# Fitting a minibinder to a HIT domain protein from Acetobacteraceae

This site poses a problem of mixed chemistry. Greasy side chains lie among amides, histidines and charges of both signs, mostly on loops and helices. A binder has to cover the nonpolar surface while giving any polar group it buries a partner to replace the water it loses.

The target is a HIT domain-containing protein from Acetobacteraceae, possibly just one domain of it: MTDVIAQRVAAARCGSNPSVIGRMKSGWLVIGQTQPLPGYCQLLADPVVPTINDLKGEARAQYLADMAAVGDALLAVTDAVRINYETWCNLAPSLHTHIVPRYASEDPEKATRPAGTVYDYDAARPFSLEQDGPFMEAMRRYLDLA

The starting design is a 67-residue minibinder: MEDFVNISLEEFRRMVEFLPSAGNSAPQLSVDQYVDLVRRLQQGEPLDDPEERDALERVFRALEAYL

Every structure here, and every gain, loss or tie, is a computational estimate rather than a measurement. Each step alters the working design, meaning the best one so far, and is judged against it. All changes are to the binder.

## The fourth helix and the ends of the chain

What is the predicted verdict on p.Arg61Phe: tighter, looser or the same?

Much tighter. The starting design has no reliable placement on the target, but with Phe61 in its fourth helix it settles, resting the ring against target Gln33, Thr34, Asp122 and Pro126. A flat, uncharged ring probably covers this patch better than a flexible, water-loving arginine. This becomes the working design.

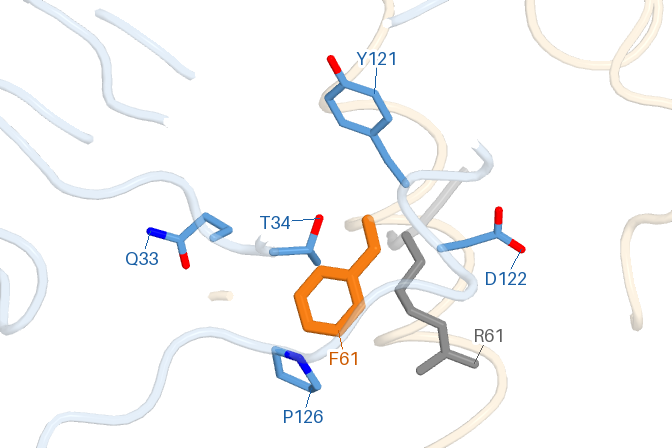
Close-up of p.Arg61Phe with the old side chain in gray, the new one in orange, and target Gln33, Thr34, Tyr121, Asp122 and Pro126 in blue. The close-ups each come from a single predicted structure, whose polar contacts are dashed; only those that persist from model to model count as bonds in the text.

How is predicted binding affected by p.Glu2Ser + p.Val5Thr + p.Asn6Arg?

Very negatively, and the changes are dropped. In the first helix, Asn6 lies against target Gln7, while Glu2 and Val5 make no lasting contact. The variant cannot be placed with confidence. A long, charged arginine may fit poorly beside Gln7, but no single change can be blamed.

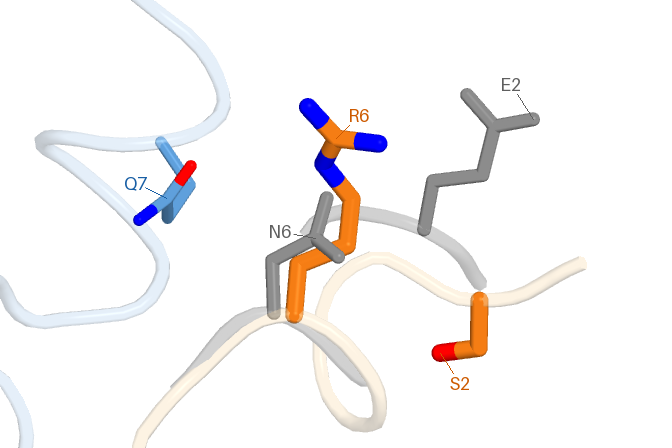
The p.Asn6Arg and p.Glu2Ser changes, drawn with target Gln7.

Before p.Phe61Leu goes on an order sheet, is it expected to hurt binding?

Yes, predicted binding suffers. Leu61 still meets target Gln33, Thr34 and Asp122 but no longer reaches Pro126. Aromatic rings stack well on proline, so the shape and reach of phenylalanine seem to matter beyond its greasiness. Phe61 stays.

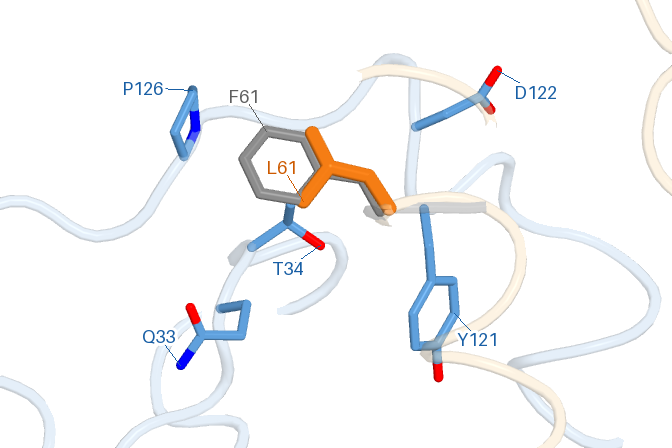
Position 61 in p.Phe61Leu, among target Gln33, Thr34, Tyr121, Asp122 and Pro126.

Should p.Glu64Asp + p.Tyr66Phe + p.Leu67Ile bind better or worse than the working design?

Far worse, by prediction, so the set is discarded. Glu64 forms a salt bridge with target Arg8, hydrogen-bonds to Gln42 and leans on Gln33; Asp64, one carbon shorter, keeps only the salt bridge. Phe66 grazes target Leu91, as tyrosine does, and also Gly116. Ile67 adds target Leu91 to its packing on Ala92, and its backbone hydrogen bond moves from His98 to His96.

Elsewhere, binder Ser25 gains a hydrogen bond to target Asp122, while binder Ile7 and Met15 leave target Val4. The shortened acid is a plausible cause, though this step does not isolate it.

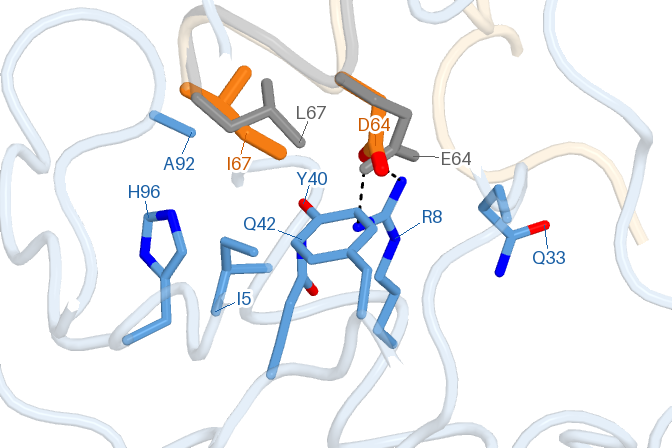
The p.Leu67Ile and p.Glu64Asp changes, with target residues including Arg8, Gln33, Gln42, Ala92 and His96.

Does p.Met1Tyr make modelled binding tighter, looser or no different?

Much looser. The binder's N-terminal methionine only brushes target Gln33, yet with tyrosine there the model finds no dependable arrangement. So light a contact does not explain so large a loss. Met1 is kept.

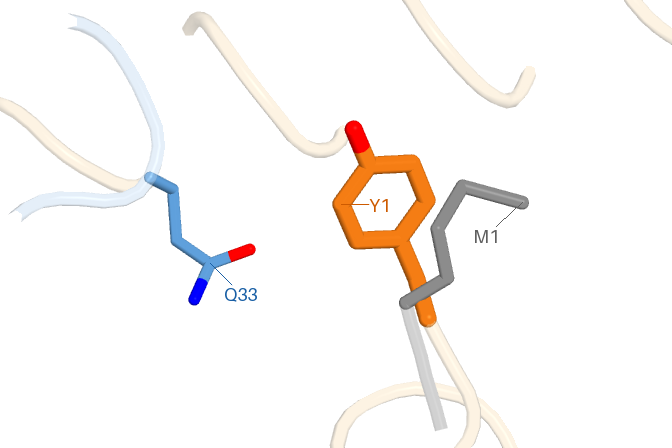
The p.Met1Tyr change beside target Gln33.

What does p.Arg58Pro + p.Phe61Thr + p.Leu67Ile do to predicted binding?

It weakens it greatly, and none of the changes is adopted. In the working design, Arg58 forms a salt bridge with target Asp122, Phe61 covers the Pro126 patch, and Leu67 sits on Ala92. The variant has no trustworthy position. Proline removes the charge and probably disturbs the fourth helix, while threonine offers much less surface than a ring, but their shares cannot be separated.

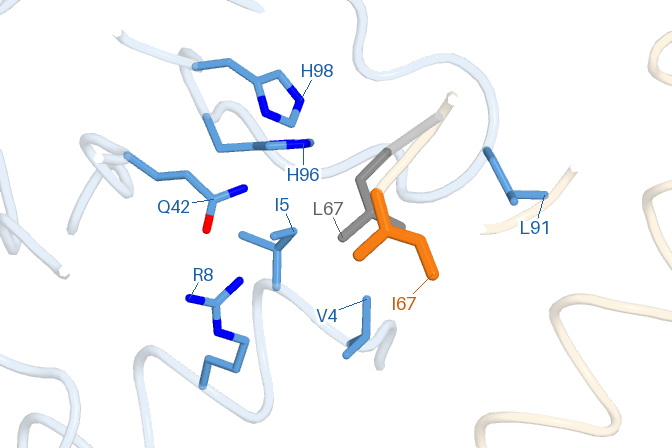
The p.Leu67Ile change, with target residues including Ile5, Leu91, His96 and His98.

Would someone ordering p.Arg58Tyr have reason to expect weaker binding?

Yes, far weaker. Tyrosine cannot replace the salt bridge from Arg58 to target Asp122, and the binder's placement becomes uncertain. Since tyrosine is much easier on a helix than proline, the loss suggests that the positive charge itself matters. Arg58 remains.

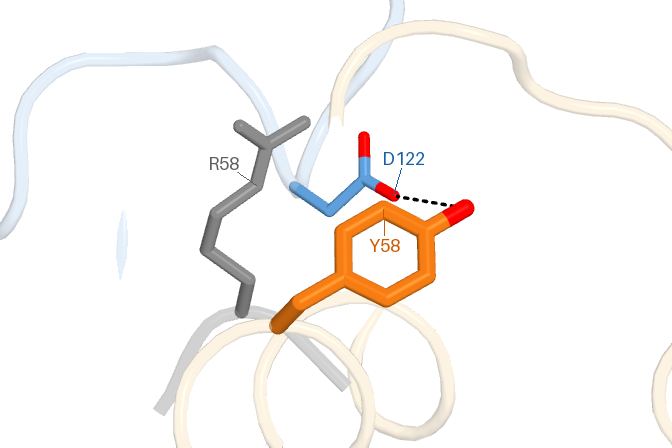
Position 58 in p.Arg58Tyr, with target Asp122.

## The first two helices and the C-terminus

Is p.Phe4Met + p.Arg14Phe + p.Arg58Met predicted to bind better or worse than the working design?

Far worse, and it is set aside. Before the changes, Phe4 rests on target Val4, Arg14 hydrogen-bonds to the backbone of target Leu91, and Arg58 pairs with Asp122. Afterwards no convincing complex emerges. Neither arginine's replacement can donate a side-chain hydrogen bond, and the loss again fits a need for charge at 58, though any of the changes could contribute.

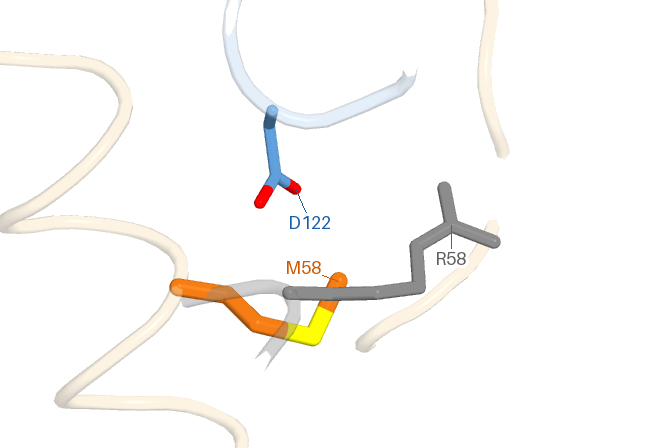
The p.Arg58Met change next to target Asp122.

How is p.Phe4Ser judged: tighter, looser or the same?

Much looser, in the model. Phe4 lays a broad nonpolar face on target Val4, whereas with serine the binder has no well-defined position. A small hydroxyl side chain presumably leaves the valine uncovered. The working design keeps Phe4.

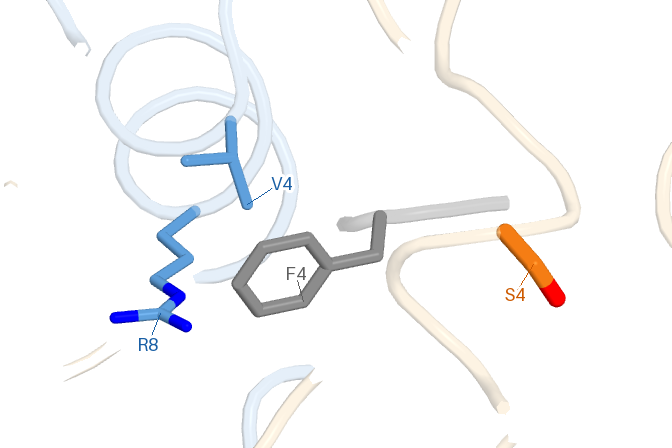
The p.Phe4Ser change near target Val4 and Arg8.

How does computed binding respond to p.Leu67Ile alone?

Positively, and Ile67 joins the working design. Leucine at the C-terminus touches target Ala92, with a backbone hydrogen bond to His98. Isoleucine packs against both Leu91 and Ala92 and bonds to His96 instead, although binder Met15 loses touch with target Val4.

Branching closer to the backbone appears to suit this nonpolar loop. The earlier losses that include p.Leu67Ile therefore probably come from the accompanying changes.

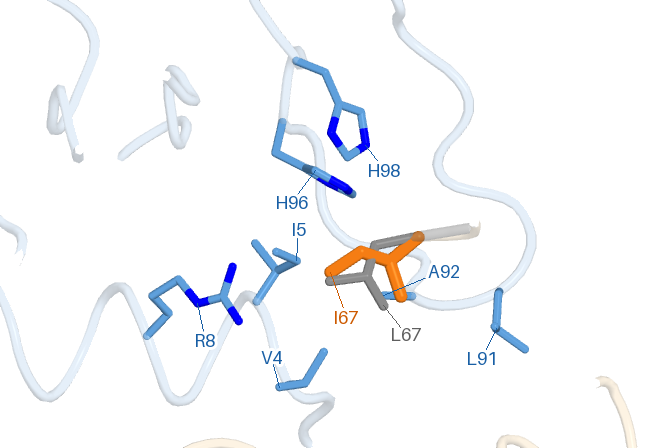
Position 67 in p.Leu67Ile, with target residues including Leu91, Ala92, His96 and His98.

Before anyone orders p.Phe18Leu, does the model say it harms binding?

Yes, severely. Both side chains, in the second helix, lie against target Leu91, and binder Arg58 even gains packing on target Asp122. The contacts do not account for the drop; perhaps the larger ring covers Leu91 more fully or supports the binder's own fold. Phe18 is retained.

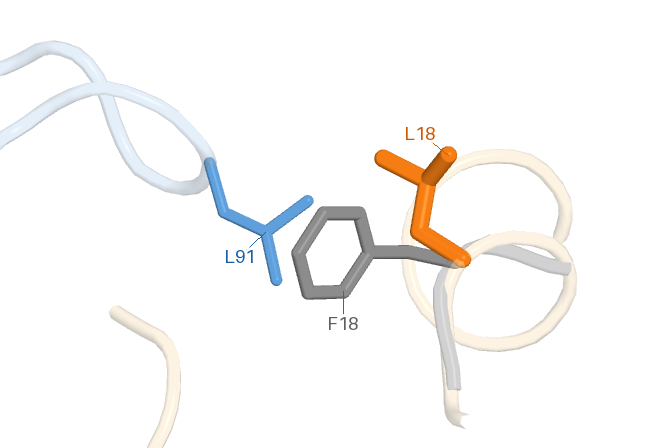
The p.Phe18Leu change against target Leu91.

Compared with the working design, should p.Asp3Phe + p.Asn24Ala + p.Glu64Asp bind better or worse?

Much worse, the prediction says, and it goes no further. Binder Asp3 lies against target Val4, Gln7 and Arg8, forming a salt bridge with that arginine. Asn24 hydrogen-bonds to the backbone of target Gly116, and Glu64 links Arg8 and Gln42. The variant has no reliable placement. Removing one of Arg8's acidic partners while shortening the other is a likely problem, but losing the asparagine's amide may also count.

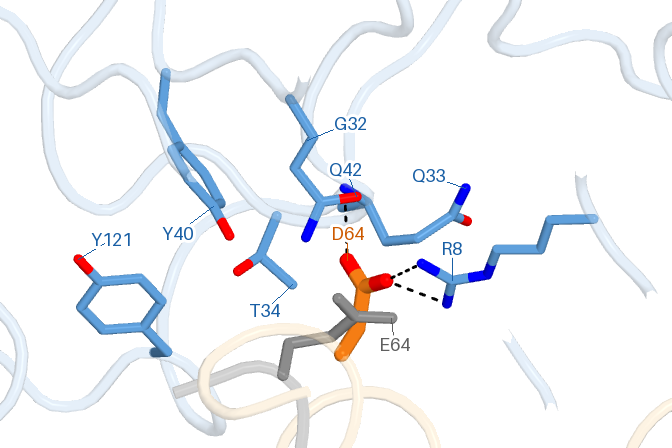
The p.Glu64Asp change, with target residues including Arg8, Gln33, Tyr40 and Gln42.

What is the computed verdict on p.Phe4Met by itself?

Much looser binding, so Phe4 stays. Methionine gives up the ring's contact with target Val4 and only skims Gln7. Binder Asp3 trades packing on Gln7 for a backbone hydrogen bond to it, and binder Ile7 comes away from target Asp3. Taken with the serine result, this suggests that position 4 needs a broad, rigid side chain as well as a nonpolar one.

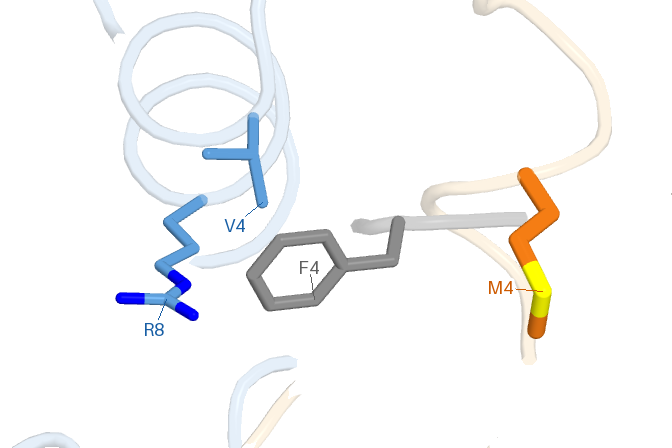
The p.Phe4Met change, shown with target Val4 and Arg8.

## The second helix and its surroundings

How is predicted binding affected by p.Pro20Val?

Positively, and Val20 is carried forward. Neither residue makes a steady contact with the target, but binder Ala26, in the following loop, now settles against target Asp122. The effect is probably indirect: replacing proline restores a backbone NH and may let the second helix and the loop rearrange.

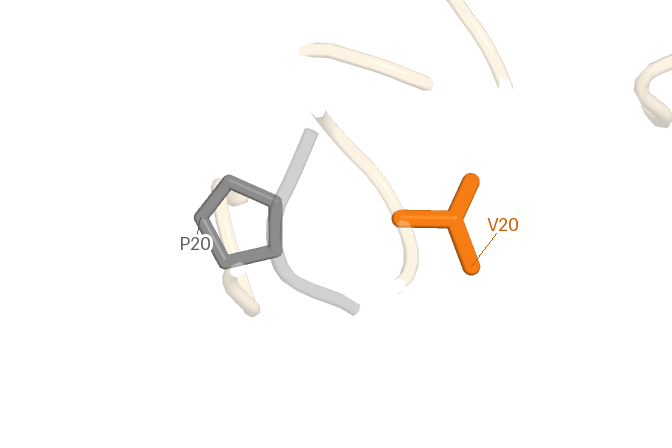
The p.Pro20Val change, with no target residue near enough to be drawn.

If p.Arg14Glu is up for ordering, is it expected to hurt binding?

Yes, predicted binding falls, and Arg14 is kept. In this comparison neither side chain holds a steady target contact, so the cause is unclear. Glutamate cannot donate the hydrogen bond to the Leu91 backbone that arginine makes in some models, and it brings more negative charge to an already acidic binder.

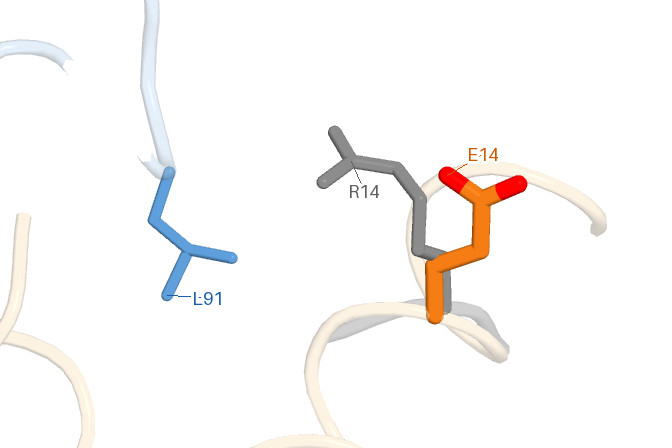
Position 14 in p.Arg14Glu, with target Leu91.

Does p.Phe4Trp + p.Met15Tyr + p.Glu57Gln come out better or worse than the working design?

Better; predicted binding improves, and all three changes are adopted. Trp4 keeps the packing on target Val4 and adds a hydrogen bond to Gln33. Tyr15 still touches target Leu91, as methionine does, but also reaches Val4 and hydrogen-bonds to its backbone. Gln57 grazes target Pro126, where glutamate has no lasting contact.

Binder Asp3 also gains a hydrogen bond to target Gln33, while Glu64 loses its packing there and Ala62 leaves Asp122. Rings that carry a hydrogen-bond donor plausibly suit this mixed surface, but the credit belongs to the set.

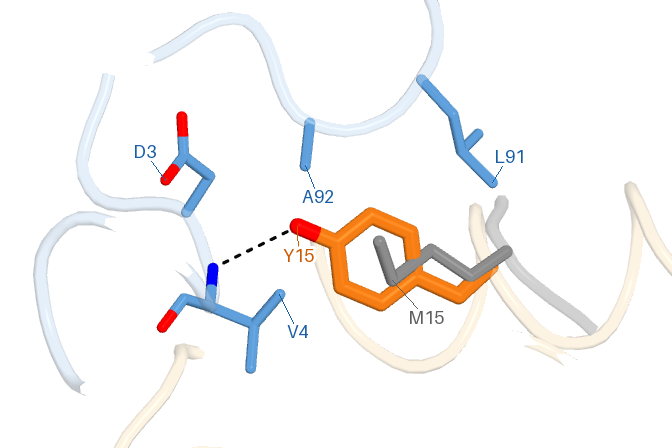
The p.Met15Tyr change among target Asp3, Val4, Leu91 and Ala92.

Is modelled binding tighter, looser or the same with p.Glu11Leu?

Much looser, and Glu11 stays. Glutamate lies against target Asp3; leucine does too, and also reaches target Met1. Binder Tyr15 gains a hydrogen bond to the Leu91 backbone, and Ala62 and Glu64 recover their packing on target Asp122 and Gln33.

However, binder Asp3 and Trp4 both lose their hydrogen bonds to Gln33, and that aspartate also leaves target Gln7. The new greasy contact may shift the first helix away from more valuable polar partners.

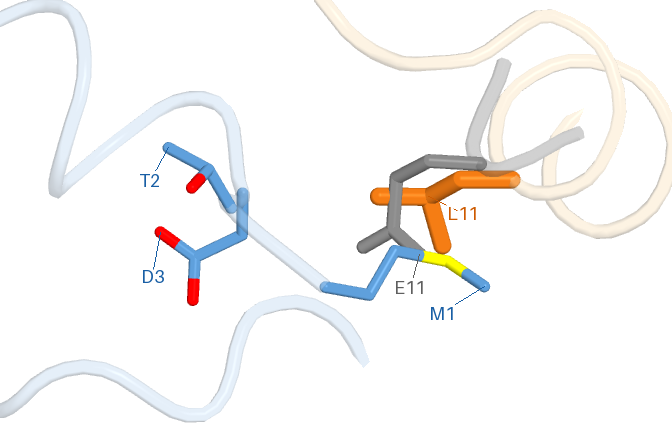
The p.Glu11Leu change beside target Met1, Thr2 and Asp3.

## The fourth helix and the central loop

What effect is p.Glu64Ala predicted to have on binding?

A strongly negative one, so Glu64 is retained. Alanine can supply neither the salt bridge to target Arg8 nor the hydrogen bond to Gln42, and the model no longer places the binder with confidence. This single change shows that the position matters. The losses in both sets containing aspartate here hint that length counts as well as charge.

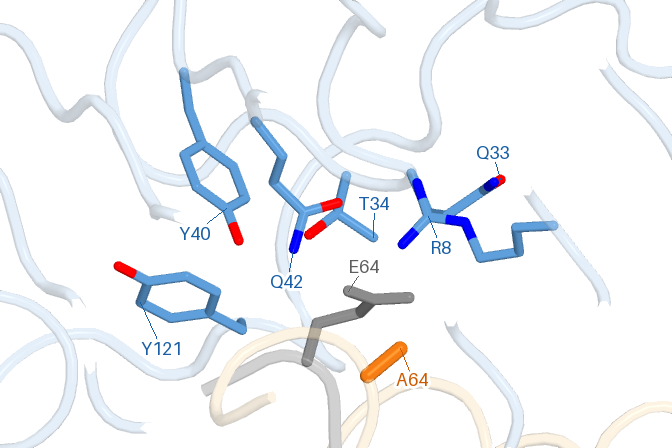
Position 64 in p.Glu64Ala, with target residues including Arg8, Gln33, Tyr40 and Gln42.

Before p.Ala26Val goes on the order sheet, is it predicted to hurt binding?

No, it is essentially neutral. Alanine and valine both rest against target Asp122, and the extra methyl groups find no new partner. This loop position seems to tolerate a little more bulk without profiting from it, and the working design keeps Ala26.

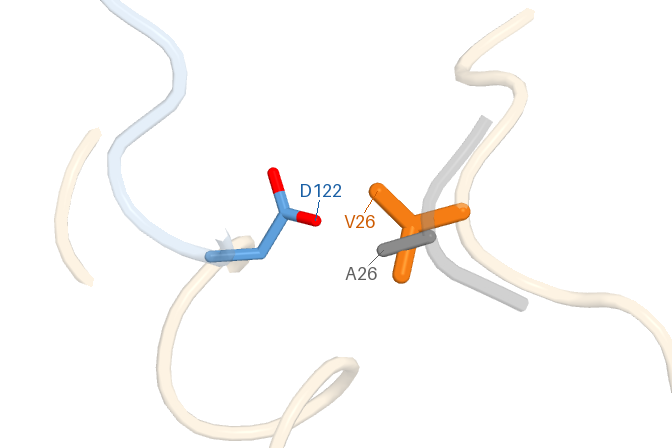
The p.Ala26Val change against target Asp122.

## What the target asks of a binder

The best design overall carries p.Phe4Trp + p.Met15Tyr + p.Pro20Val + p.Glu57Gln + p.Arg61Phe + p.Leu67Ile. It is predicted to bind far better than the starting design, with a confidently modelled interface.

Its sequence is: MEDWVNISLEEFRRYVEFLVSAGNSAPQLSVDQYVDLVRRLQQGEPLDDPEERDALQRVFFALEAYI

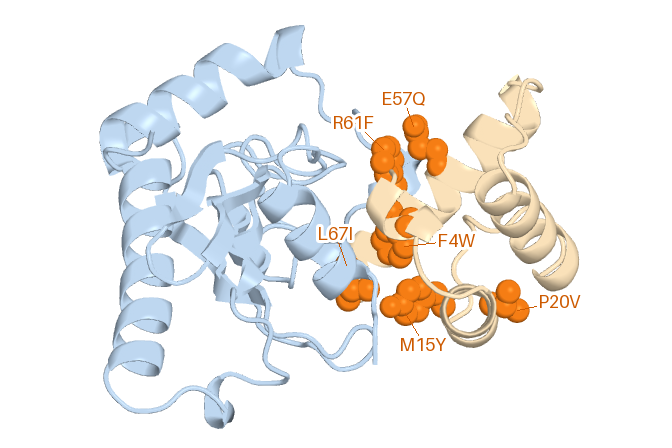
The whole final complex, with the target in pale blue, the binder in pale orange and the side chains that differ from the start as orange spheres.

The predictions favor aromatic rings over the target's nonpolar patches: binder Phe61 across Gln33, Thr34, Asp122 and Pro126, Phe18 on Leu91, and a large ring at position 4 on Val4. Trp4 and Tyr15 add hydrogen bonds, though their benefit is seen only together with Gln57. At the C-terminus, isoleucine is preferred to leucine; in the final model it packs on target Ile5, Leu91 and Ala92 while its backbone bonds to Cys89 and His96.

They also favor matched charges. Binder Glu64 reaches target Arg8 and Gln42, and Arg58 pairs with target Asp122. Binder Asp3 gives Arg8 another acidic partner, though it is never tested alone. Arg14, which bonds to the Leu91 backbone in the final model, is preferred to glutamate, and away from direct contact, valine is preferred to proline at 20.

The changes to avoid, on these predictions, are replacing the rings at 4, 18 or 61 with smaller or more flexible side chains, removing the charge at 58 or 64, and probably shortening the acid at 64. Extra hydrophobic bulk at the edges brings no computed reward: tyrosine at 1 and leucine at 11 cost heavily, and valine at 26 makes little difference.